# Editing a minibinder against an SseB C-terminal domain protein

The target is an SseB protein C-terminal domain-containing protein from Pseudomonadaceae, possibly a single domain of it.

Target sequence: MSSTIHSTHYADSPDLALAALRHPTLEQALSSACAQLAVREAYLAALRDPAIGPQPRLLLAISGADVRGQRRLAALVAELLPDEVELDLIELADDNLSRAVRERCQAFYCA

Starting 76-residue binder: LYRFLRGSFFVLERVNGIPVFRISKDLEKLKKYGVESWEFDEDGNVVVYAPNNTVIYLPVKPDASEEEVRRFLESL

Backbone model:
Amino acid sequence: MSSTIHSTHYADSPDLALAALRHPTLEQALSSACAQLAVREAYLAALRDPAIGPQPRLLLAISGADVRGQRRLAALVAELLPDEVELDLIELADDNLSRAVRERCQAFYCA
Amino acid sequence: LYRFLRGSFFVLERVNGIPVFRISKDLEKLKKYGVESWEFDEDGNVVVYAPNNTVIYLPVKPDASEEEVRRFLESL
């Protein structure tokens, strides 16, 4: 049951168009929230997936949070983002996207 | 235009089995979903249940009233 399958690039593509991103002000604000929500590690990246659309998207990838923690972090991120910017939040797992994030990016937060 | 809104929403979707919170500050995009029902969550924010098992989280100010939220959602 899924009518929202976008593409295999997000989870199954080893050659994702992924770029590390550093945003010190956002990272500092998010680090405080990560500590409160028991997040273990957090990464910020830019991701381009043509199957979803032509624009790059911001990606916040975290580990250690359950869905409720992810939801609360998403709400905080939403307050910090500029109006024209959209963002995807994921929990890191064993998929190709998560491996690429850990290989290509540096965590801005480690517990 | 509605003062009780914080100006964003996010949708929990699954992309190849991976849960993704897709966060947007463009509230006009809410019009594409439709509203089957809604409720306040335990933090006082709005959860909207849309067709095709879509769940939308809409942050609101703590003093948002049921009437204000209903009027906004009906305007979509």

The site combines a target helix, around Arg71 to Glu79, with a strand around Leu87 to Glu91 and nearby loops. All structures and binding outcomes here are computational estimates, not measurements. Each round edits the parent, the best binder so far, and is compared with it.

## Round 1: F21D

What does aspartate do in the binder's second strand?

Prediction: F21D greatly weakens binding. The parent's Phe21 packs against target Gln70, Arg71 and Leu89 and forms a backbone hydrogen bond with Leu89. The variant has no reliable pose, probably because a short, charged side chain cannot replace the ring.

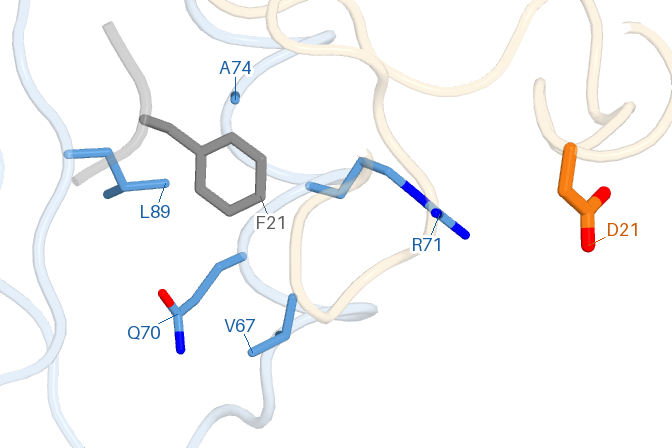
F21D (old side chain gray, new orange), overlaid on the parent's pose, with target Gln70, Arg71 and Leu89 in blue. The close-ups each come from a single predicted structure, whose polar contacts are dashed; the text follows the consensus of the predictions, so the two can differ.

## Round 2: F21Y

How does tyrosine fare there?

Prediction: Binding is expected to stay about the same, so the parent stands. Tyr21 retains the packing and backbone bond, suggesting room for a hydroxyl, although binder Arg22 stops packing on target Asp88.

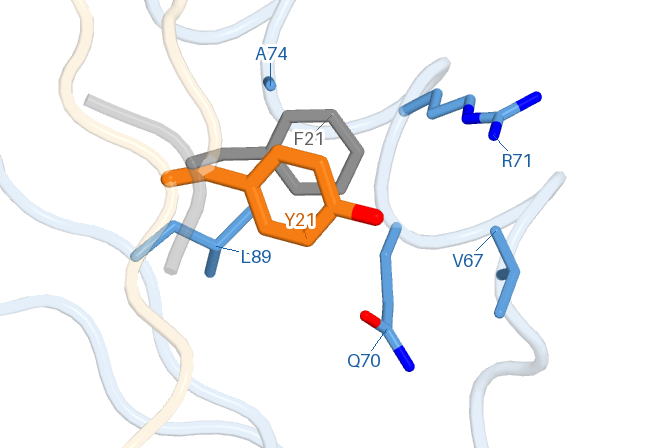
F21Y with target Gln70, Arg71 and Leu89.

## Round 3: E13P

What follows from proline in the first strand?

Prediction: E13P strongly destabilizes the complex. Neither residue steadily touches the target, so contacts offer no explanation. Proline lacks a backbone NH and may disturb the binder's own sheet.

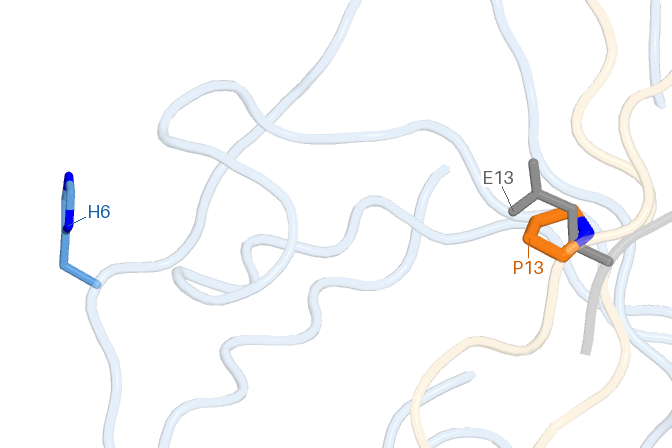
E13P with target His6.

## Round 4: F21Q

What about glutamine at position 21?

Prediction: F21Q weakens binding. Gln21 keeps the backbone bond and hydrogen-bonds to target Gln70, but the ring's packing disappears. Binder Val20 and Ile23 also lose packing on target Ile90 and Val77, respectively. A polar contact seems a poor substitute for aromatic surface.

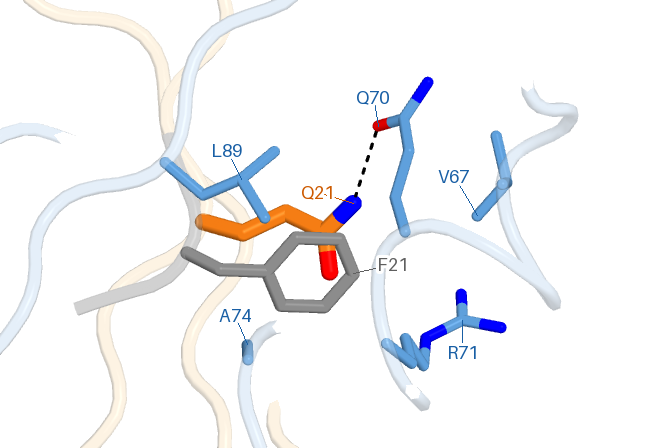
F21Q with target Gln70, Arg71 and Leu89.

## Round 5: R6V + F10S + R22Q

What happens when these side chains shrink together?

Prediction: Stability is essentially unchanged, and the parent stays. Binder Arg6 and Arg22 give up salt bridges to target Glu79 and Asp88, while Ser10 only grazes the helix that Phe10 packs against. Relief of repulsion between Arg22 and target Arg57, or new packing of binder Pro59 on target Ala75, may compensate.

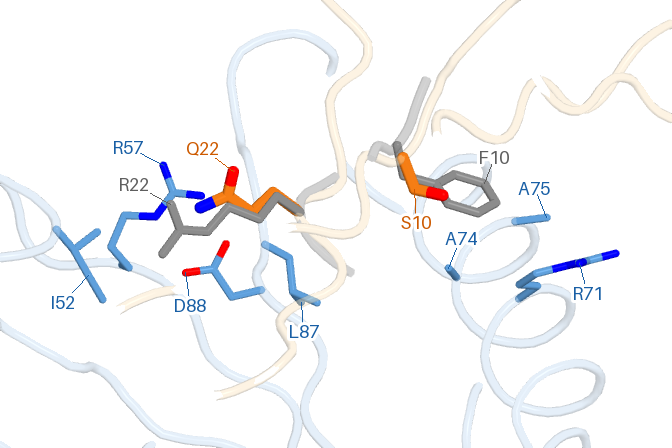
R22Q and F10S with target Arg57, Arg71, Ala74, Ala75 and Asp88.

## Round 6: P19I

How does replacing the second strand's proline affect the complex?

Prediction: P19I destabilizes it. Both residues only brush target Leu89 and Ile90, with isoleucine also grazing Glu91, so contacts explain little. Proline may help shape this strand.

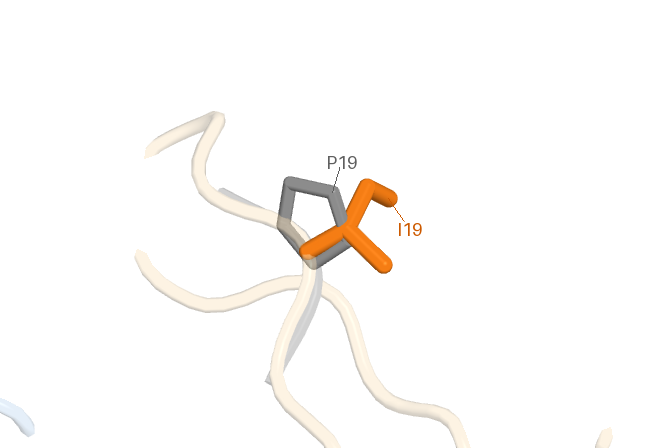
P19I, with no target residue near enough to draw.

## Round 7: L12K + V20W + Y57R

What comes of editing three strands at once?

Prediction: Binding weakens sharply, and no dependable pose emerges. In the parent, Leu12 makes no steady target contact, Val20 packs on target Tyr10, Asp88 and Ile90, and Tyr57 on target Arg71. Tryptophan may crowd the interface, or the new arginine repel Arg71, but neither effect is isolated.

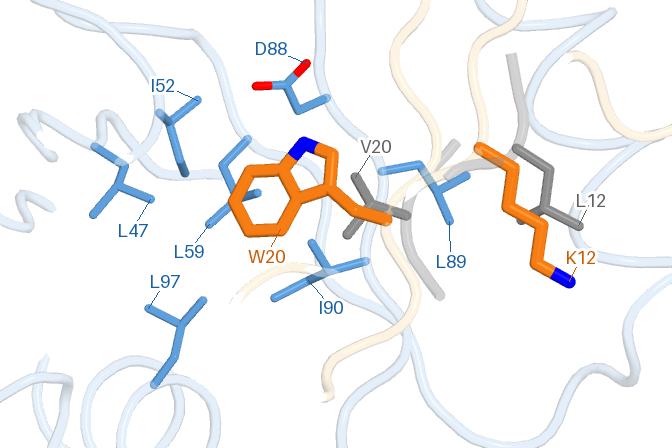
V20W and L12K with target Ile52, Asp88, Leu89 and Ile90.

## Round 8: I18M + V20I + I23Y

How do these second-strand substitutions fare?

Prediction: Together they greatly destabilize the complex, leaving its pose uncertain. The parent's Ile23 nestles against target Ala74, Val77, Ala78 and Leu87, where tyrosine may be too large. The edits to Ile18, beside target Asp95, and to Val20 could also contribute.

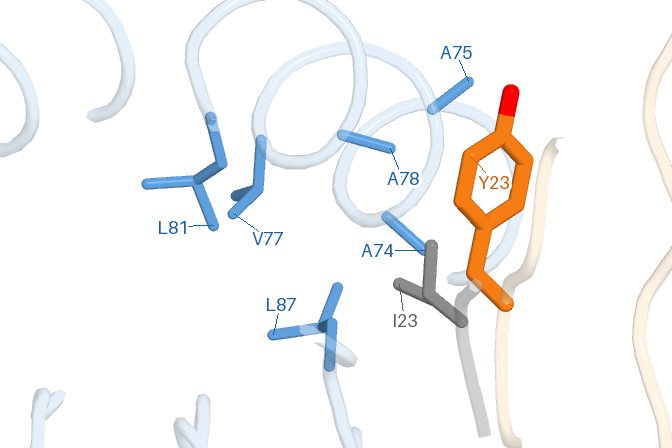
I23Y with target Ala74, Val77, Ala78 and Leu87.

## Round 9: R6A

What does alanine do at loop position 6?

Prediction: R6A weakens binding. The salt bridge to target Glu79 goes, as does binder Ile23's packing on target Val77. The bridge probably helps, though round 5 shows that its loss can be tolerated alongside other edits.

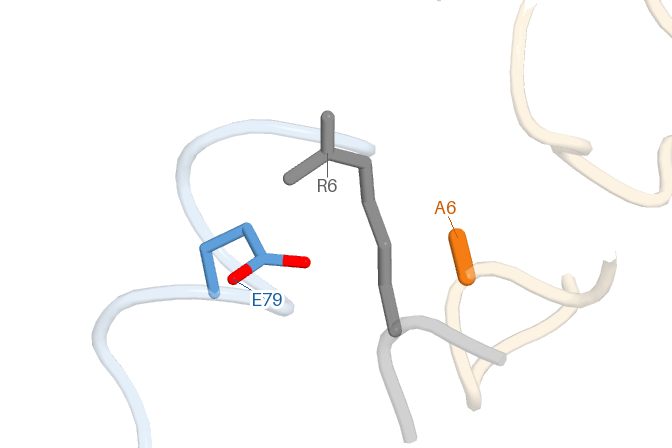
R6A with target Glu79.

## Round 10: I18R

What does a positive charge do at position 18?

Prediction: I18R strengthens binding and becomes the parent. Isoleucine merely packs on target Asp95, whereas arginine forms a salt bridge with it and packs on Ala93, a likely better match for this acidic spot. Binder Asp43 also gains a bridge to target Arg71.

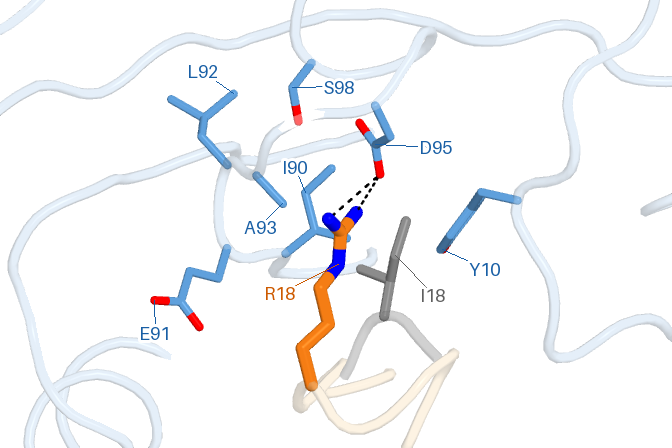
I18R with target Ala93 and Asp95.

## Round 11: F10L

How does leucine compare with phenylalanine in the first strand?

Prediction: Binding is much weaker with F10L. Leu10 still packs on target Arg71, Ala74 and Ala75, but binder Ser24 and Lys25 lose packing on target Glu86 and Leu81, hinting at a shifted fit. Since serine is tolerated within round 5's combination, ring loss alone is an incomplete explanation.

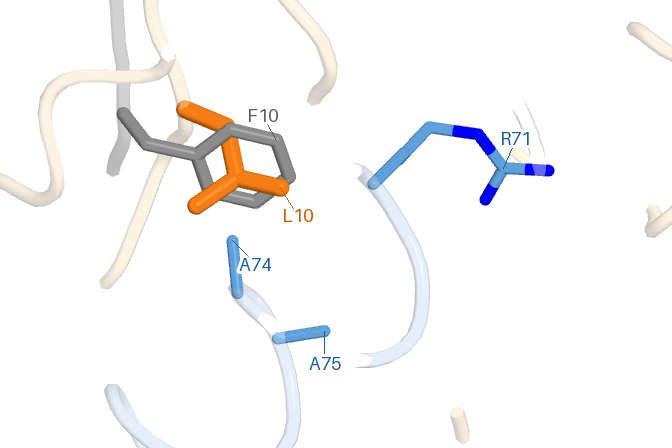
F10L with target Arg71, Ala74 and Ala75.

## Round 12: S8F

What does a ring do at loop position 8?

Prediction: S8F markedly destabilizes the complex. Ser8 rests on target Ala78; phenylalanine also reaches Ala75 and Glu79, while binder Lys25 loses packing on target Leu81. Despite the added contact, its bulk may prevent close seating against the helix.

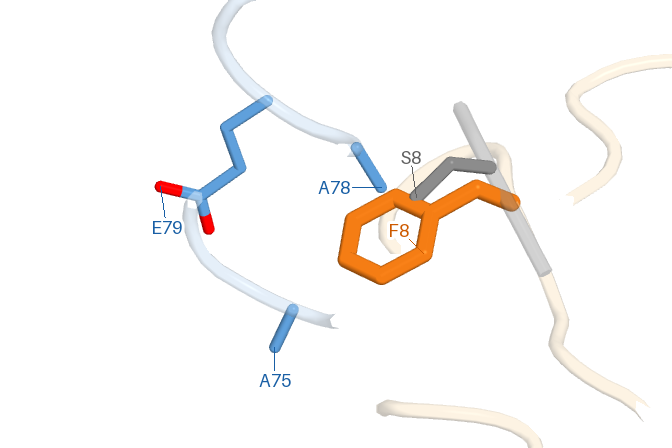
S8F with target Ala75, Ala78 and Glu79.

## Round 13: Y2H + N16R + F21Y

What happens when tyrosine returns with two loop edits?

Prediction: The combination stabilizes the complex and becomes the parent. Position 2 stays out of steady contact, Arg16 adds a salt bridge to target Asp49, and Tyr21 packs on target Arg71 and Leu89. Binder Arg18 gains packing on target Ile90 and Leu97. No single edit can claim the benefit.

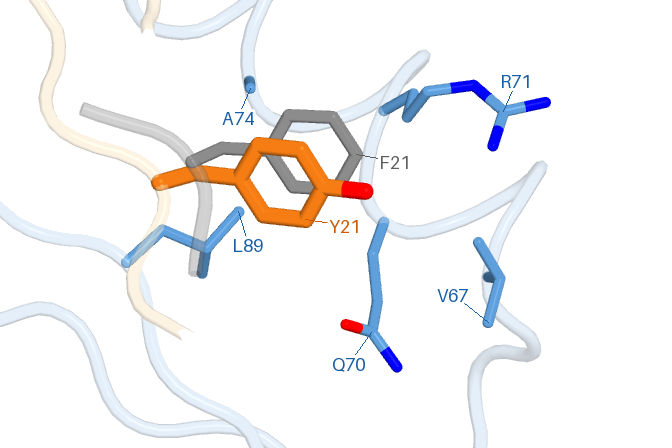
F21Y with target Gln70, Arg71 and Leu89.

## Round 14: R16T + R18K + R22K

What follows from replacing these arginines?

Prediction: Binding weakens greatly. Thr16 loses the bridge to target Asp49, and Lys22 the bridge to Asp88. Lys18 keeps its bridge to target Asp95 but no longer packs on Ile90 and Leu97. Arginine's reach and flat tip may matter beyond its charge, though the edits' effects cannot be separated.

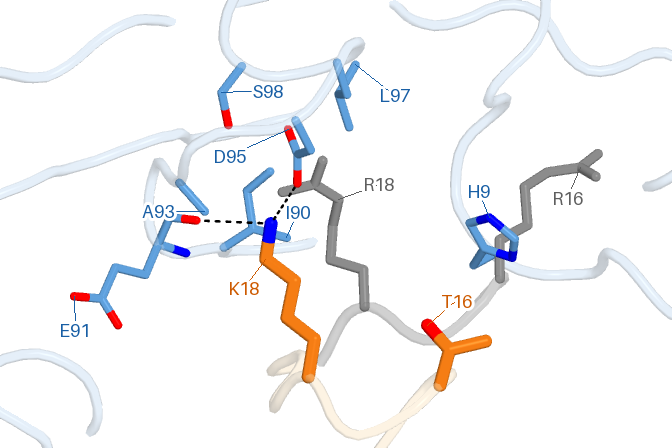
R18K and R16T with target Ile90, Glu91, Asp95 and Leu97.

## Round 15: K29H

How does histidine fare in the binder's first helix?

Prediction: K29H destabilizes the complex. Lys29 forms a salt bridge with target Glu86, which the shorter, mostly neutral histidine does not sustain. That loss is the likely cause.

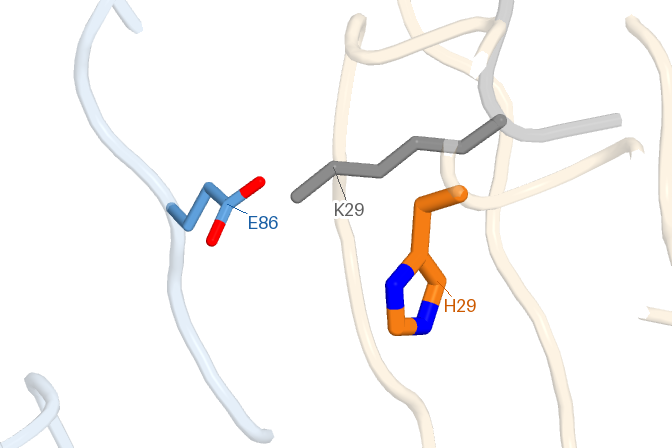
K29H with target Glu86.

## Round 16: S8G

What does glycine do at position 8?

Prediction: S8G strengthens binding and is carried forward. Gly8 scarcely touches target Ala78, but binder Pro59 now packs on target Ala75. Binder Lys25 gains a hydrogen bond to target Glu79's backbone while losing its bridge to Asp83. Taken with S8F, this suggests that less bulk lets the loop settle better.

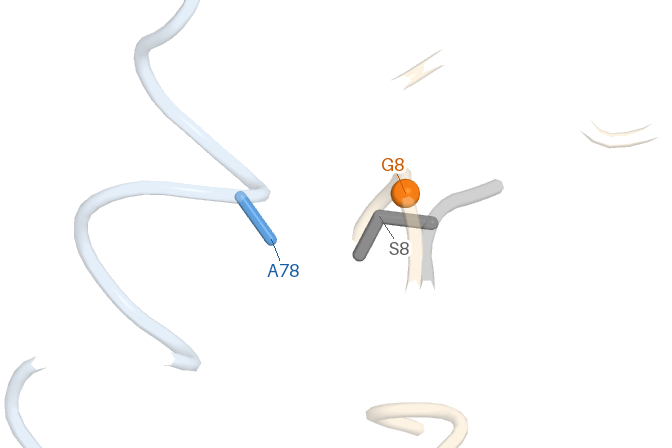
S8G with target Ala78.

## Round 17: D43N

What does neutralizing this loop residue do?

Prediction: D43N leaves binding about level, and the parent stays. Salt bridges to target Arg68 and Arg72 give way to hydrogen bonds with Arg68 and packing on Arg72, apparently an even trade.

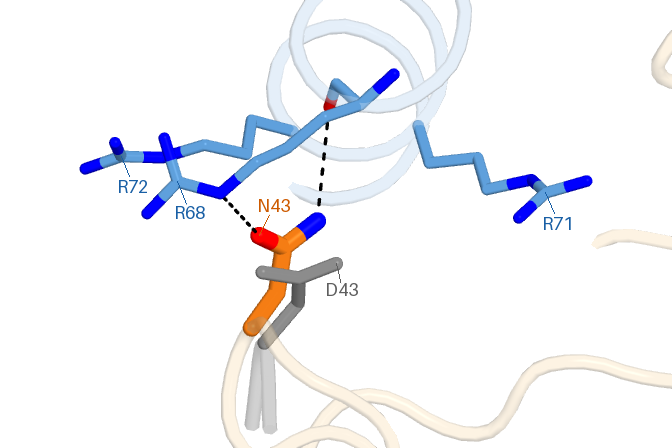
D43N with target Arg68, Arg71 and Arg72.

## Round 18: R16M

How does methionine compare with arginine at position 16?

Prediction: Stability barely changes, so Arg16 is retained. Methionine loses the parent's salt bridges to target Asp12 and Asp49 and makes no steady contact. These bridges seem to add little, perhaps because water competes for the charges.

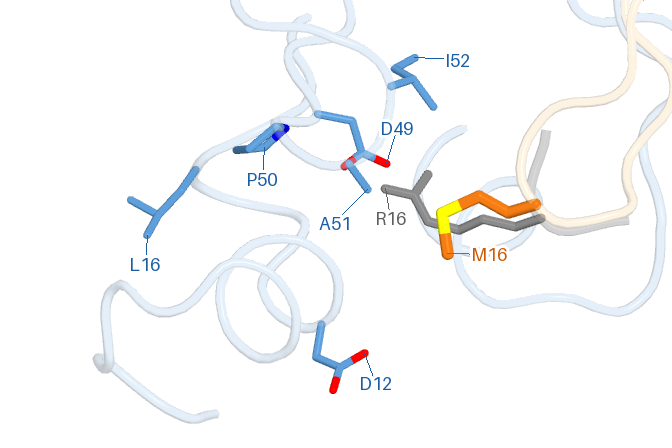
R16M with target Asp12 and Asp49.

## Round 19: R16V + R18K + R22N

What does this set of arginine replacements do?

Prediction: It severely weakens binding, with no trustworthy pose. The parent's arginines pair with target Asp12, Asp49, Asp95 and Asp88. Round 14 shares R18K, making it a suspect, but it is never tested alone.

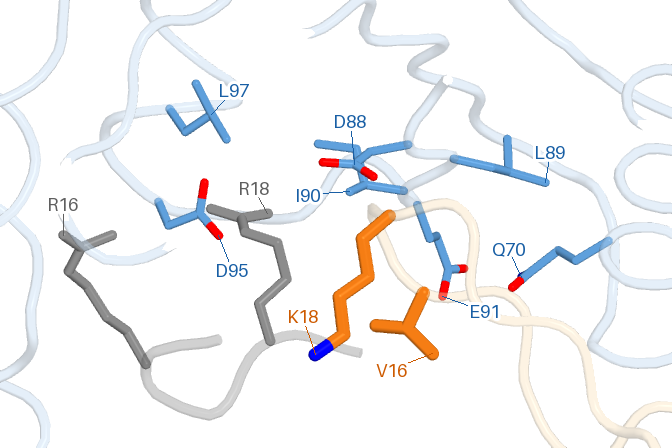
R16V and R18K, overlaid on the parent's pose, with target Ile90, Asp95 and Leu97.

## The resulting design

The best design, from round 16, carries Y2H + S8G + N16R + I18R + F21Y. It has a confidently modelled interface and is predicted to bind far more strongly than the start.

Final sequence: LHRFLRGGFFVLERVRGRPVYRISKDLEKLKKYGVESWEFDEDGNVVVYAPNNTVIYLPVKPDASEEEVRRFLESL

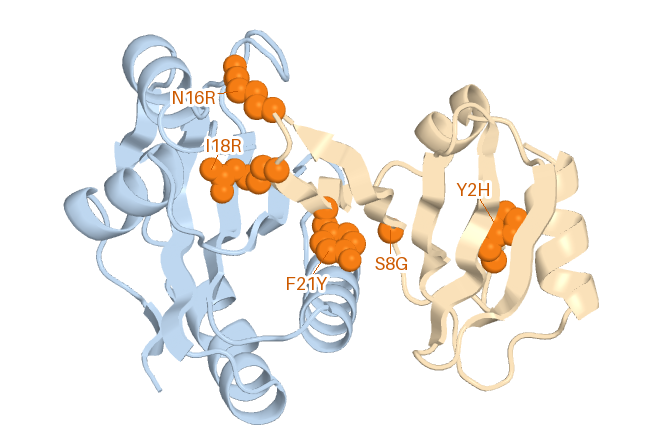
The final complex, target pale blue and binder pale orange, with side chains that differ from the start as orange spheres.

## What this target wants

The predictions favor a binder strand whose backbone pairs with target Leu87 and Leu89. It carries an aromatic ring at position 21, against target Arg71 and Leu89, and probably needs compact hydrophobic residues at 20 and 23. Nearby, phenylalanine at binder position 10 is preferred to leucine, and glycine suits position 8.

Around this core, the predictions favor binder Arg18 facing target Asp95, Lys29 facing Glu86 and, less firmly, Arg6 facing Glu79. Charge seems optional at binder positions 16 and 43.

They argue against bulk at binder position 8, aspartate or glutamine at 21, proline at 13, isoleucine in place of Pro19, and replacing the arginines at 16, 18 and 22 together.